# Mutations of an antibody Fv against an AsnC family transcriptional regulator

The target was an AsnC family transcriptional regulator from Thermoprotei.

Target sequence (residues named without a prefix): MAAQETVVAYVILVVSVGQEYRILEEIKKLKEVKDAHIVYGEYDIIAQVEVDSIKKLENVIRSIRNIKGVLRSITLICSG

Starting Fv (heavy chain H:, light chain L:, each numbered sequentially): VH: QITLKESGPTLVKPTQTLTLTCTFSGFSLATDPVILSWIRQPPGKALEWLASIYLEDLKVYNPSLKSRLTVTKDTSKNQVVLTMTNMDPVDTATYYCARLEEVGFAYWGQGTLVTVSS VL: DIQMTQSPSSLSTSVGDRVTITCRASQDIEYALAWYQQKPGKAPKLLIYDADKLLSGVASRFSGSGSGTDFTFTISSLQPEDVATYFCQQILKRPLTFGQGTKLEIK

Predicted complex (target, then binder):
């Protein structure tokens, strides 16, 4: 019984100053990332991630956290 | 070849508004994902970051000076403009335009000394 | 805000000597530290990024080390053209902050 639910999440990043454009471009190369922006405030980048399982979400988050200059990430999974 | 150059008044009176222009070449704030910044250095003192502007017209300011600072860009003229209100003698400094790279501030203008005195 | 404190404030030594300058951050900045050289009347010149990485075109006698809060800048063999003020800078968080500088002179 395969669940065919899209998991939508927003990944919010804090990054080292000056690394924003590089990290943004690396994130945008991930096919699961549907949109990403540099933002201002407590956080530096927001990315919209769409996957078909929680396991795939975990893999995408790990890939993002491994990018040099990513200091912290917070993942908000949409209810829906 | 990347160049940056600051221009504007070298003498202002207290309470006046300072307007400085950074004219640059070798890159574009309309298309290039770079960060242009204003940094000042009072005589004999440490550098102080003032503001940065991004390709997306996102502007970030030093919180200690935010109420006095405005940065704008004119991409057709390759210019970034700093405006600083209510100048005081303590604001006497060399003002630099600099480009922030992944490695740090790799490109600087030569700077312009602004003296604030009555 | 992250304060950057350099030591010493000035240093006078001889050509060929090893020069060591230290920088302390008031908070953990990991590796997000840069070193600049500034000669009188000139803009700063970036030498080292990520605490220990030499910028392309910078002489190999310059080096950096450290992480977290304690960082060291070294000139292995001082040359006459190295007379300048040297600054550290943290680039982890805004506001970006610089050390007060170390003025280096030759005896």
């Amino acid at each position: 019984m395969a669940a065919q639910e899209t998991v939508v999440a927003y990944v919010i990043l804090v990054v080292s100053v000056g690394q924003e454009y590089r990290i943004l471009e690396e994130i945008k190369k991930l096919k699961e990332v549907k949109d990403a922006h540099i933002v201002y405030g407590e956080y530096d980048i927001i990315a919209q991630v769409e996957v078909d399982s929680i396991k795939k979400l975990e893999n995408v988050i790990r890939s993002i956290r491994n990018i040099k200059g990513v200091l912290r990430s917070i993942t908000l999974i949409c209810s829906g | 070849q990347i160049t940056l150059k600051e221009s504007g008044p070298t003498l202002v009176k207290p309470t006046q508004t300072l307007t400085l222009t950074c004219t640059f070449s070798g890159f574009s704030l309309a298309t290039d994902p770079v960060i242009l910044s204003w940094i000042r250095q009072p005589p004999g003192k440490a550098l102080e970051w003032l503001a940065s502007i991004y390709l997306e017209d996102l502007k970030v300011y030093n919180p200690s000076l935010k109420s006095r600072l405005t940065v704008t860009k004119d991409t057709s003229k390759n210019q970034v403009v700093l405006t600083m209100t209510n100048m005081d003698p303590v604001d006497t400094a060399t003002y630099y335009c600099a480009r922030l790279e992944e490695v740090g501030f790799a490109y600087w203008g030569q700077g312009t000394l602004v003296t604030v005195s009555s | 805000d992250i304060q950057m404190t350099q030591s010493p404030s000035s240093l006078s030594t001889s050509v060929g000597d090893r020069v060591t300058i230290t920088c302390r951050a008031s908070q953990d900045i990991e590796y997000a530290l840069a070193w600049y050289q500034q000669k009188p009347g000139k803009a700063p010149k970036l030498l080292i990024y990520d605490a220990d990485k030499l910028l392309s075109g910078v002489a190999s006698r310059f080096s950096g080390s450290g992480s977290g809060t304690d960082f060291t800048f070294t000139i292995s063999s001082l040359q006459p053209e190295d007379v300048a003020t040297y600054f550290c800078q943290q680039i982890l968080k805004r506001p970006l902050t610089f050390g007060q500088g170390t003025k280096l002179e030759i005896k």

All structures and effects were computed rather than measured, with outcomes drawn from comparisons of predicted interfaces.

## Trial 1: H:L100N/L:Y31D

Relative to the starting design, H:L100N/L:Y31D greatly weakened the predicted association with the target. H:Leu100 in CDR-H3 had rested against Gly18, and L:Tyr31 in CDR-L1 against Lys68. With smaller polar residues at both positions, the Fv could not be placed reliably. Lost packing was a plausible cause, though the two effects could not be separated.

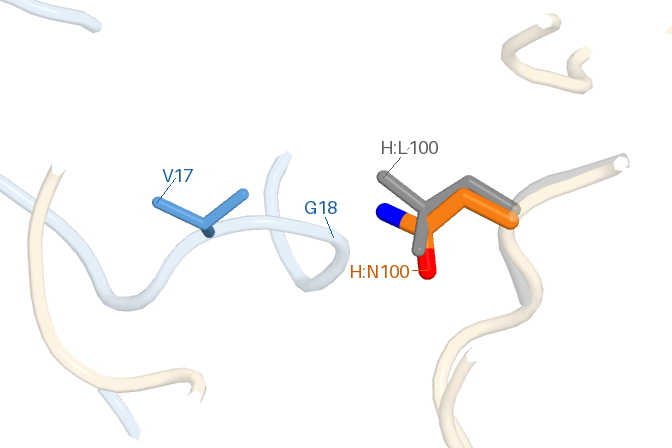
H:L100N beside target Val17 and Gly18, with the old side chain gray, the new one orange and target residues blue. The close-ups each come from a single predicted structure, whose polar contacts are dashed; the description keeps to bonds found in a majority of the models.

## Trial 2: H:V60P

With H:V60P, the Fv was predicted to bind more strongly, and it became the best design so far. Proline, like valine, lay against Tyr40, but its CDR-H2 neighbors gained contacts: H:Leu58 packed against Ile38 and Val39, and the H:Lys59 backbone hydrogen-bonded to Tyr40. Proline restricts the backbone and may have held this segment in a more suitable shape.

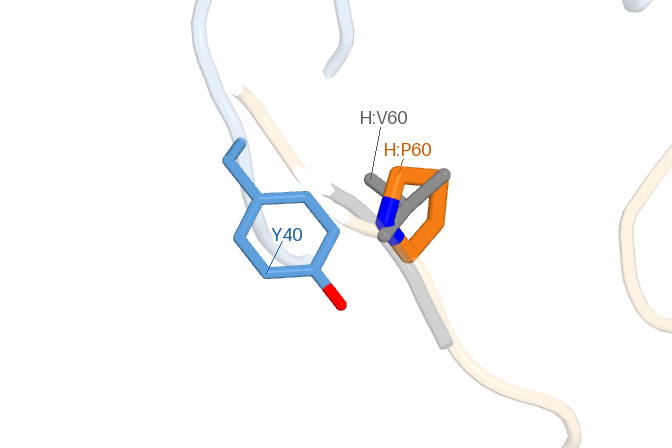
H:V60P beside target Tyr40.

## Trial 3: H:Y61D

Against the best design so far, H:Y61D likely lost on predicted binding. H:Tyr61 in CDR-H2 had only grazed Tyr40, and aspartate made no lasting contact. The H:Lys59 hydrogen bond to Tyr40 disappeared, while H:Glu102 gained a salt bridge to Arg22. The tyrosine may have mattered indirectly, by supporting its loop.

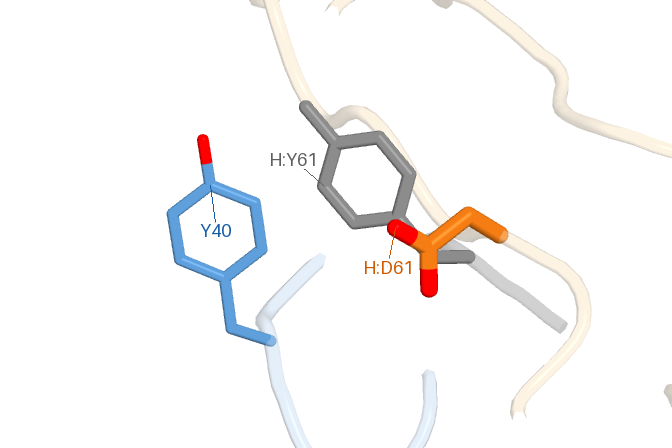
H:Y61D with target Tyr40.

## Trial 4: H:I35R

H:I35R sharply weakened the modelled association relative to the best design so far. H:Ile35 in CDR-H1 had packed against the ring of Tyr21, on a target helix, and the variant had no dependable binding orientation. A long, charged arginine was probably difficult to accommodate where a compact hydrophobic residue had fitted.

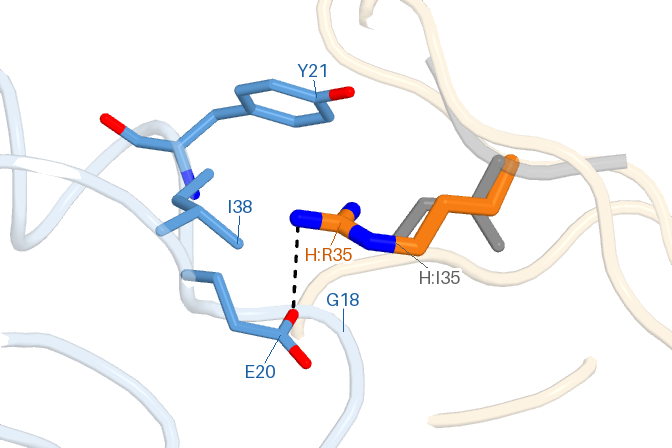
H:I35R among target Gly18, Glu20, Tyr21 and Ile38.

## Trial 5: H:I35F/H:Y54R

Carrying H:I35F/H:Y54R, the Fv was expected to bind far less strongly than the best design so far. Both original residues had touched Tyr21, and H:Tyr54 in CDR-H2 had also packed against and hydrogen-bonded to Glu20. No convincing complex emerged. Crowding by phenylalanine, loss of the tyrosine ring, or both could have been responsible.

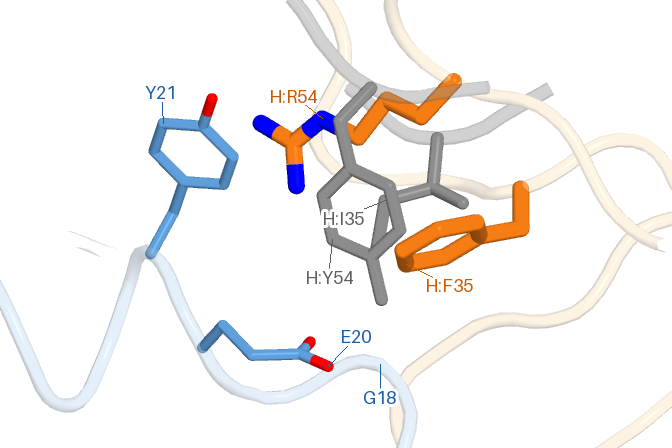
H:I35F/H:Y54R near target Gly18, Glu20 and Tyr21.

## Trial 6: H:Y54F/H:L55P

In predicted binding, H:Y54F/H:L55P likely lost to the best design so far by a wide margin. Phenylalanine lacks the hydroxyl available to H:Tyr54 for bonding to Glu20. Its neighbor H:Leu55 had made a backbone hydrogen bond to Tyr21, which proline could disturb by removing the amide hydrogen or reshaping the loop. Either change might have explained the variant's uncertain placement.

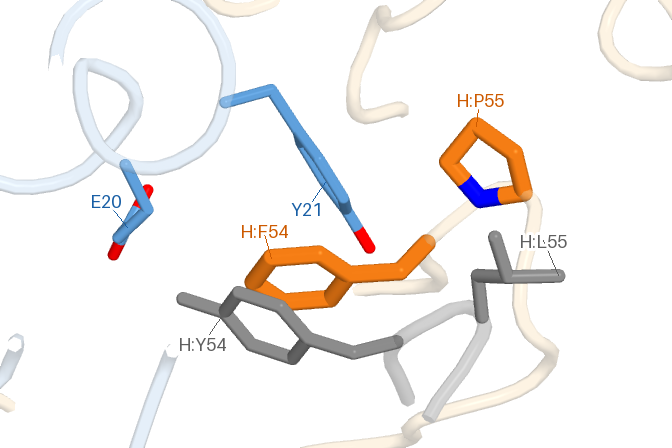
H:Y54F/H:L55P beside target Glu20 and Tyr21.

## Trial 7: L:I91E/L:L96R

Compared with the best design so far, L:I91E/L:L96R greatly weakened the computed association. L:Ile91 and L:Leu96 in CDR-L3 had both packed against Val17, and the backbones of L:Ile91 and Val17 had shared a hydrogen bond. The variant found no well-defined position, possibly because charged groups are costly to bury against a valine.

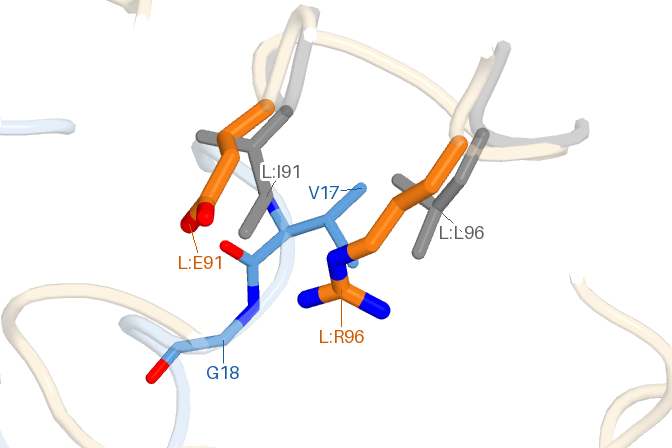
L:I91E/L:L96R near target Val17 and Gly18.

## Trial 8: H:E102P

After H:E102P, the Fv was predicted to bind more strongly, and the mutation joined H:V60P in the best design so far. This CDR-H3 position kept its backbone hydrogen bond to Gln19 but stopped packing against Arg22. The H:Lys59 bond to Tyr40 also vanished, suggesting that it was dispensable. The contacts did not explain the gain, although a stiffer loop might have.

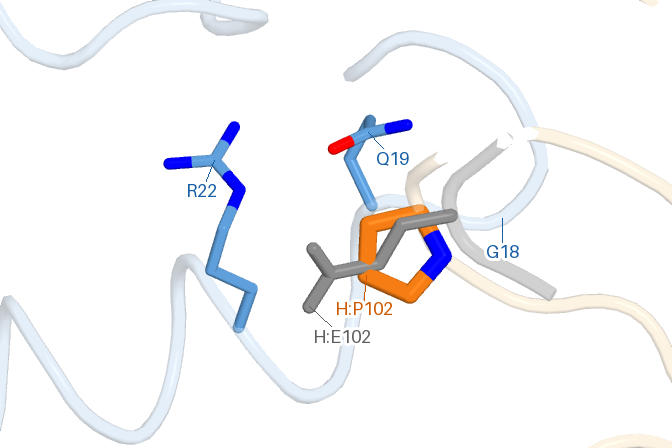
H:E102P with target Gly18, Gln19 and Arg22.

## Trial 9: H:P102H/L:R94N

Against the best design so far, H:P102H/L:R94N likely lost heavily on modelled binding. H:Pro102 had bonded to Gln19 through its backbone, while L:Arg94 in CDR-L3 had lain against Val17 and formed a salt bridge with Glu20. No trustworthy arrangement remained. Asparagine could not supply that charge, and histidine lifted proline's restraint, but neither mutation was tested alone.

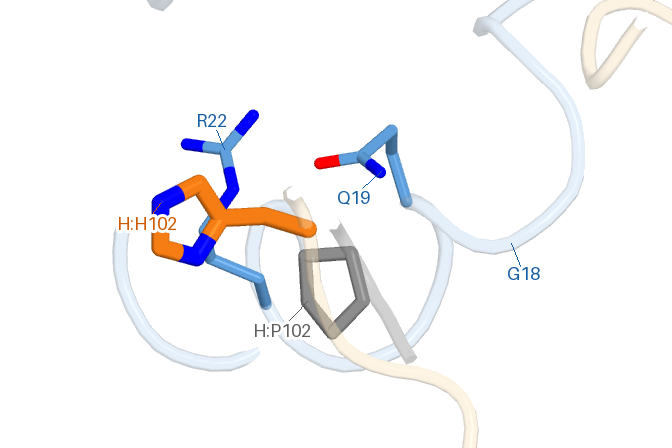
H:P102H with target Gly18, Gln19 and Arg22.

## Trial 10: H:V34L

H:V34L severely weakened the predicted association relative to the best design so far. Valine and leucine alike only brushed Tyr21, so the contacts offered no explanation. The larger side chain may have displaced adjacent CDR-H1 residues that packed against that ring.

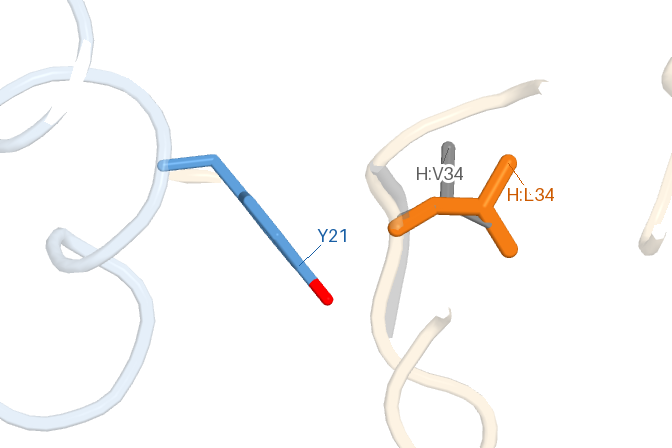
H:V34L near target Tyr21.

## Trial 11: H:P33Q/H:L58I

With H:P33Q/H:L58I, the Fv was expected to bind more strongly than the best design so far, and both mutations were carried forward. In CDR-H1, H:Gln33 preserved proline's contact with Tyr21 and also reached Glu25, packing against it and forming a hydrogen bond, as suits an amide beside a carboxylate. In CDR-H2, H:Ile58 touched Val39 as well as leucine's partners, Ile38 and Tyr40. Either addition could have helped.

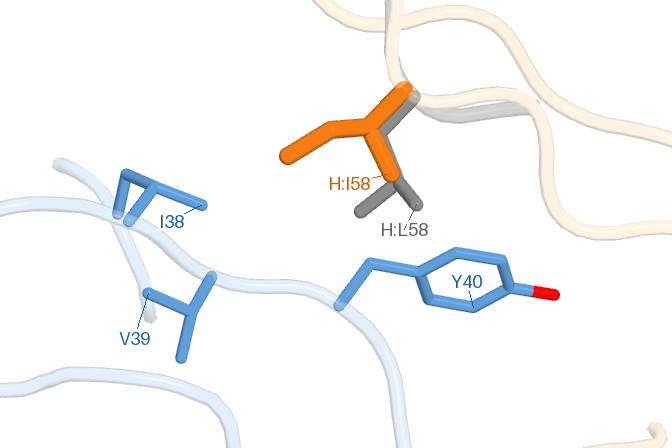
H:L58I alongside target Ile38, Val39 and Tyr40.

## Trial 12: H:Y54E

On computed binding, H:Y54E likely fell far behind the best design so far. The tyrosine had hydrogen-bonded to Glu20 and packed against both Glu20 and Tyr21, whereas the glutamate variant could not be positioned with confidence. Removing the ring and bringing a negative charge near Glu20 were both plausible penalties.

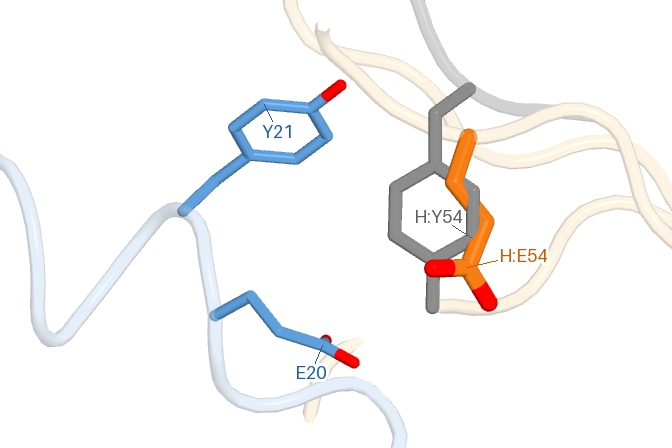
H:Y54E laid onto the earlier design's pose, with target Glu20 and Tyr21.

## Trial 13: L:I91D

Relative to the best design so far, L:I91D greatly weakened the modelled association. L:Ile91 had shared a backbone hydrogen bond with Val17, and the variant gave no reliable complex. Aspartate could in principle make the same bond, so the side chain appeared to matter too, perhaps by shaping CDR-L3 or keeping the surroundings of Val17 nonpolar.

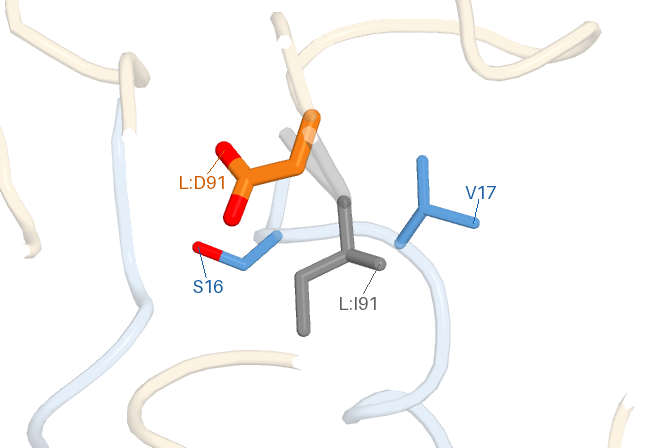
L:I91D beside target Ser16 and Val17.

## Trial 14: L:D50V

An Fv bearing L:D50V was predicted to bind much less strongly than the best design so far. L:Asp50 in CDR-L2 had formed a salt bridge with Lys68, whereas valine made no persistent contact. The close approach of positively charged L:Lys53 to Lys68 also disappeared, but any relief of repulsion apparently failed to offset the lost ion pair.

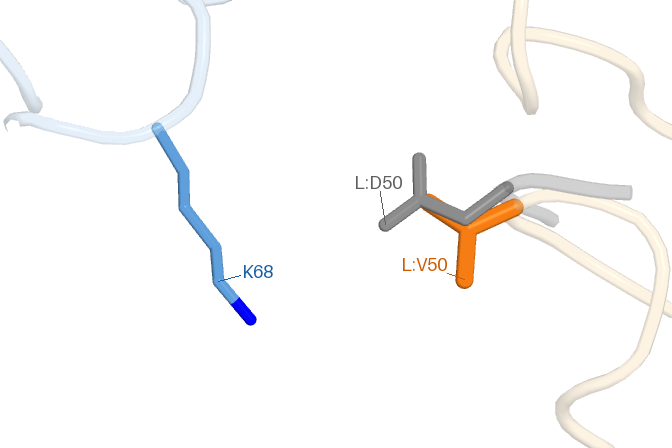
L:D50V with target Lys68.

## Trial 15: H:Q33P/H:P102D

Against the best design so far, H:Q33P/H:P102D likely lost on predicted binding. Restoring H:Pro33 kept the Tyr21 contact but gave up the packing and hydrogen bond with Glu25. H:Asp102 retained the backbone bond to Gln19. The visible loss thus lay at Glu25, although a more flexible CDR-H3 could also have contributed.

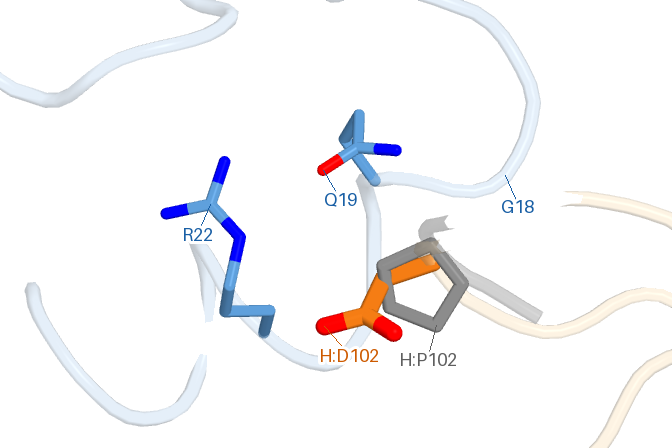
H:P102D near target Gly18, Gln19 and Arg22.

## Trial 16: H:P60Y/L:A32N

H:P60Y/L:A32N strengthened the predicted association, and the variant became the best design so far. H:Tyr60 packed against Tyr40 as proline had, and added a hydrogen bond to the Gly41 backbone. In CDR-L1, L:Asn32 hydrogen-bonded to Ser16, where alanine had made no stable contact. Both longer side chains seemed to reach additional polar partners, but their shares of the gain were unresolved.

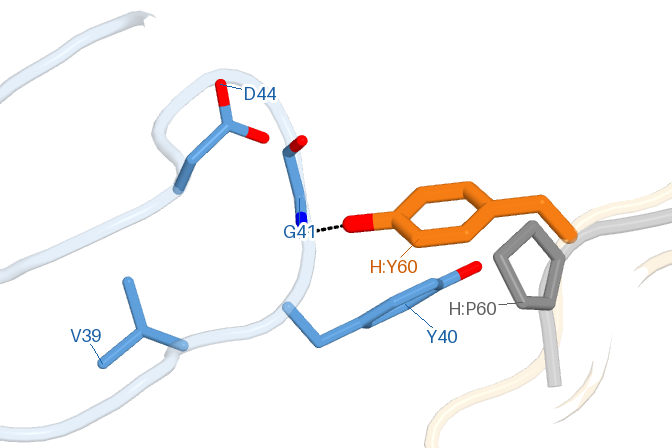
H:P60Y among target Val39, Tyr40, Gly41 and Asp44.

## Trial 17: H:Y54I/H:L55I

With H:Y54I/H:L55I, the Fv was expected to bind far less strongly than the best design so far. H:Tyr54 had engaged Glu20 and Tyr21, and the H:Leu55 backbone had bonded to Tyr21. The variant's orientation was uncertain. Isoleucine offers neither a ring nor a hydroxyl, and two adjacent β-branched residues may also have strained the loop.

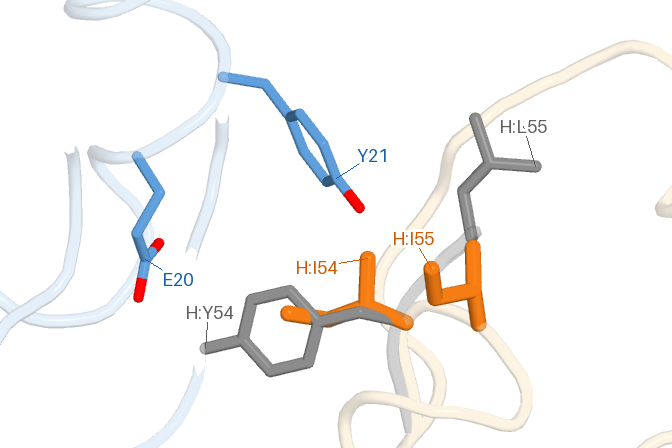
H:Y54I/H:L55I laid onto the earlier design's pose, with target Glu20 and Tyr21.

## The design combining H:P33Q/H:L58I/H:V60Y/H:E102P/L:A32N

The variant from trial 16 ranked best overall, with a confidently modelled interface and far better predicted binding than the starting design.

Final sequence: VH: QITLKESGPTLVKPTQTLTLTCTFSGFSLATDQVILSWIRQPPGKALEWLASIYLEDIKYYNPSLKSRLTVTKDTSKNQVVLTMTNMDPVDTATYYCARLEPVGFAYWGQGTLVTVSS VL: DIQMTQSPSSLSTSVGDRVTITCRASQDIEYNLAWYQQKPGKAPKLLIYDADKLLSGVASRFSGSGSGTDFTFTISSLQPEDVATYFCQQILKRPLTFGQGTKLEIK

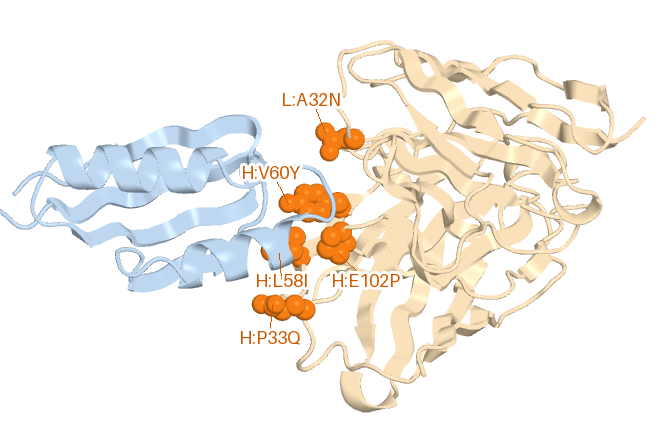
The whole final complex, with the target pale blue, the binder pale orange and side chains that differ from the start as orange spheres.

The predictions favored a binder that enclosed the target from Ser16 to Tyr21. Nonpolar side chains suited this stretch: L:Ile91 and L:Leu96 at Val17, H:Leu100 at Gly18, and H:Ile35 at Gly18 and Tyr21. Glu20 was met by the hydrogen-bonding aromatic H:Tyr54 and by positively charged L:Arg94, which also paired with Asp44. Tyr21 made hydrogen bonds with H:Glu56 and the H:Leu55 backbone, while Lys68 was best served by the acidic L:Asp50.

Around this core, the predictions favored H:Pro102 beside Gln19, hydrophobic H:Ile58 and aromatic H:Tyr60 along Ile38 to Gly41, and the amides H:Gln33 and L:Asn32 facing Glu25 and Ser16, respectively. Of these five, only the proline was introduced alone.

The predictions disfavored arginine in place of H:Ile35, an acid in place of L:Ile91, leucine in place of H:Val34, aspartate in place of H:Tyr61, and loss of the salt bridge to Lys68. Every variant lacking H:Tyr54 ranked far lower, although only glutamate was tested singly. Even residues with marginal or backbone-only contacts were not safe to replace.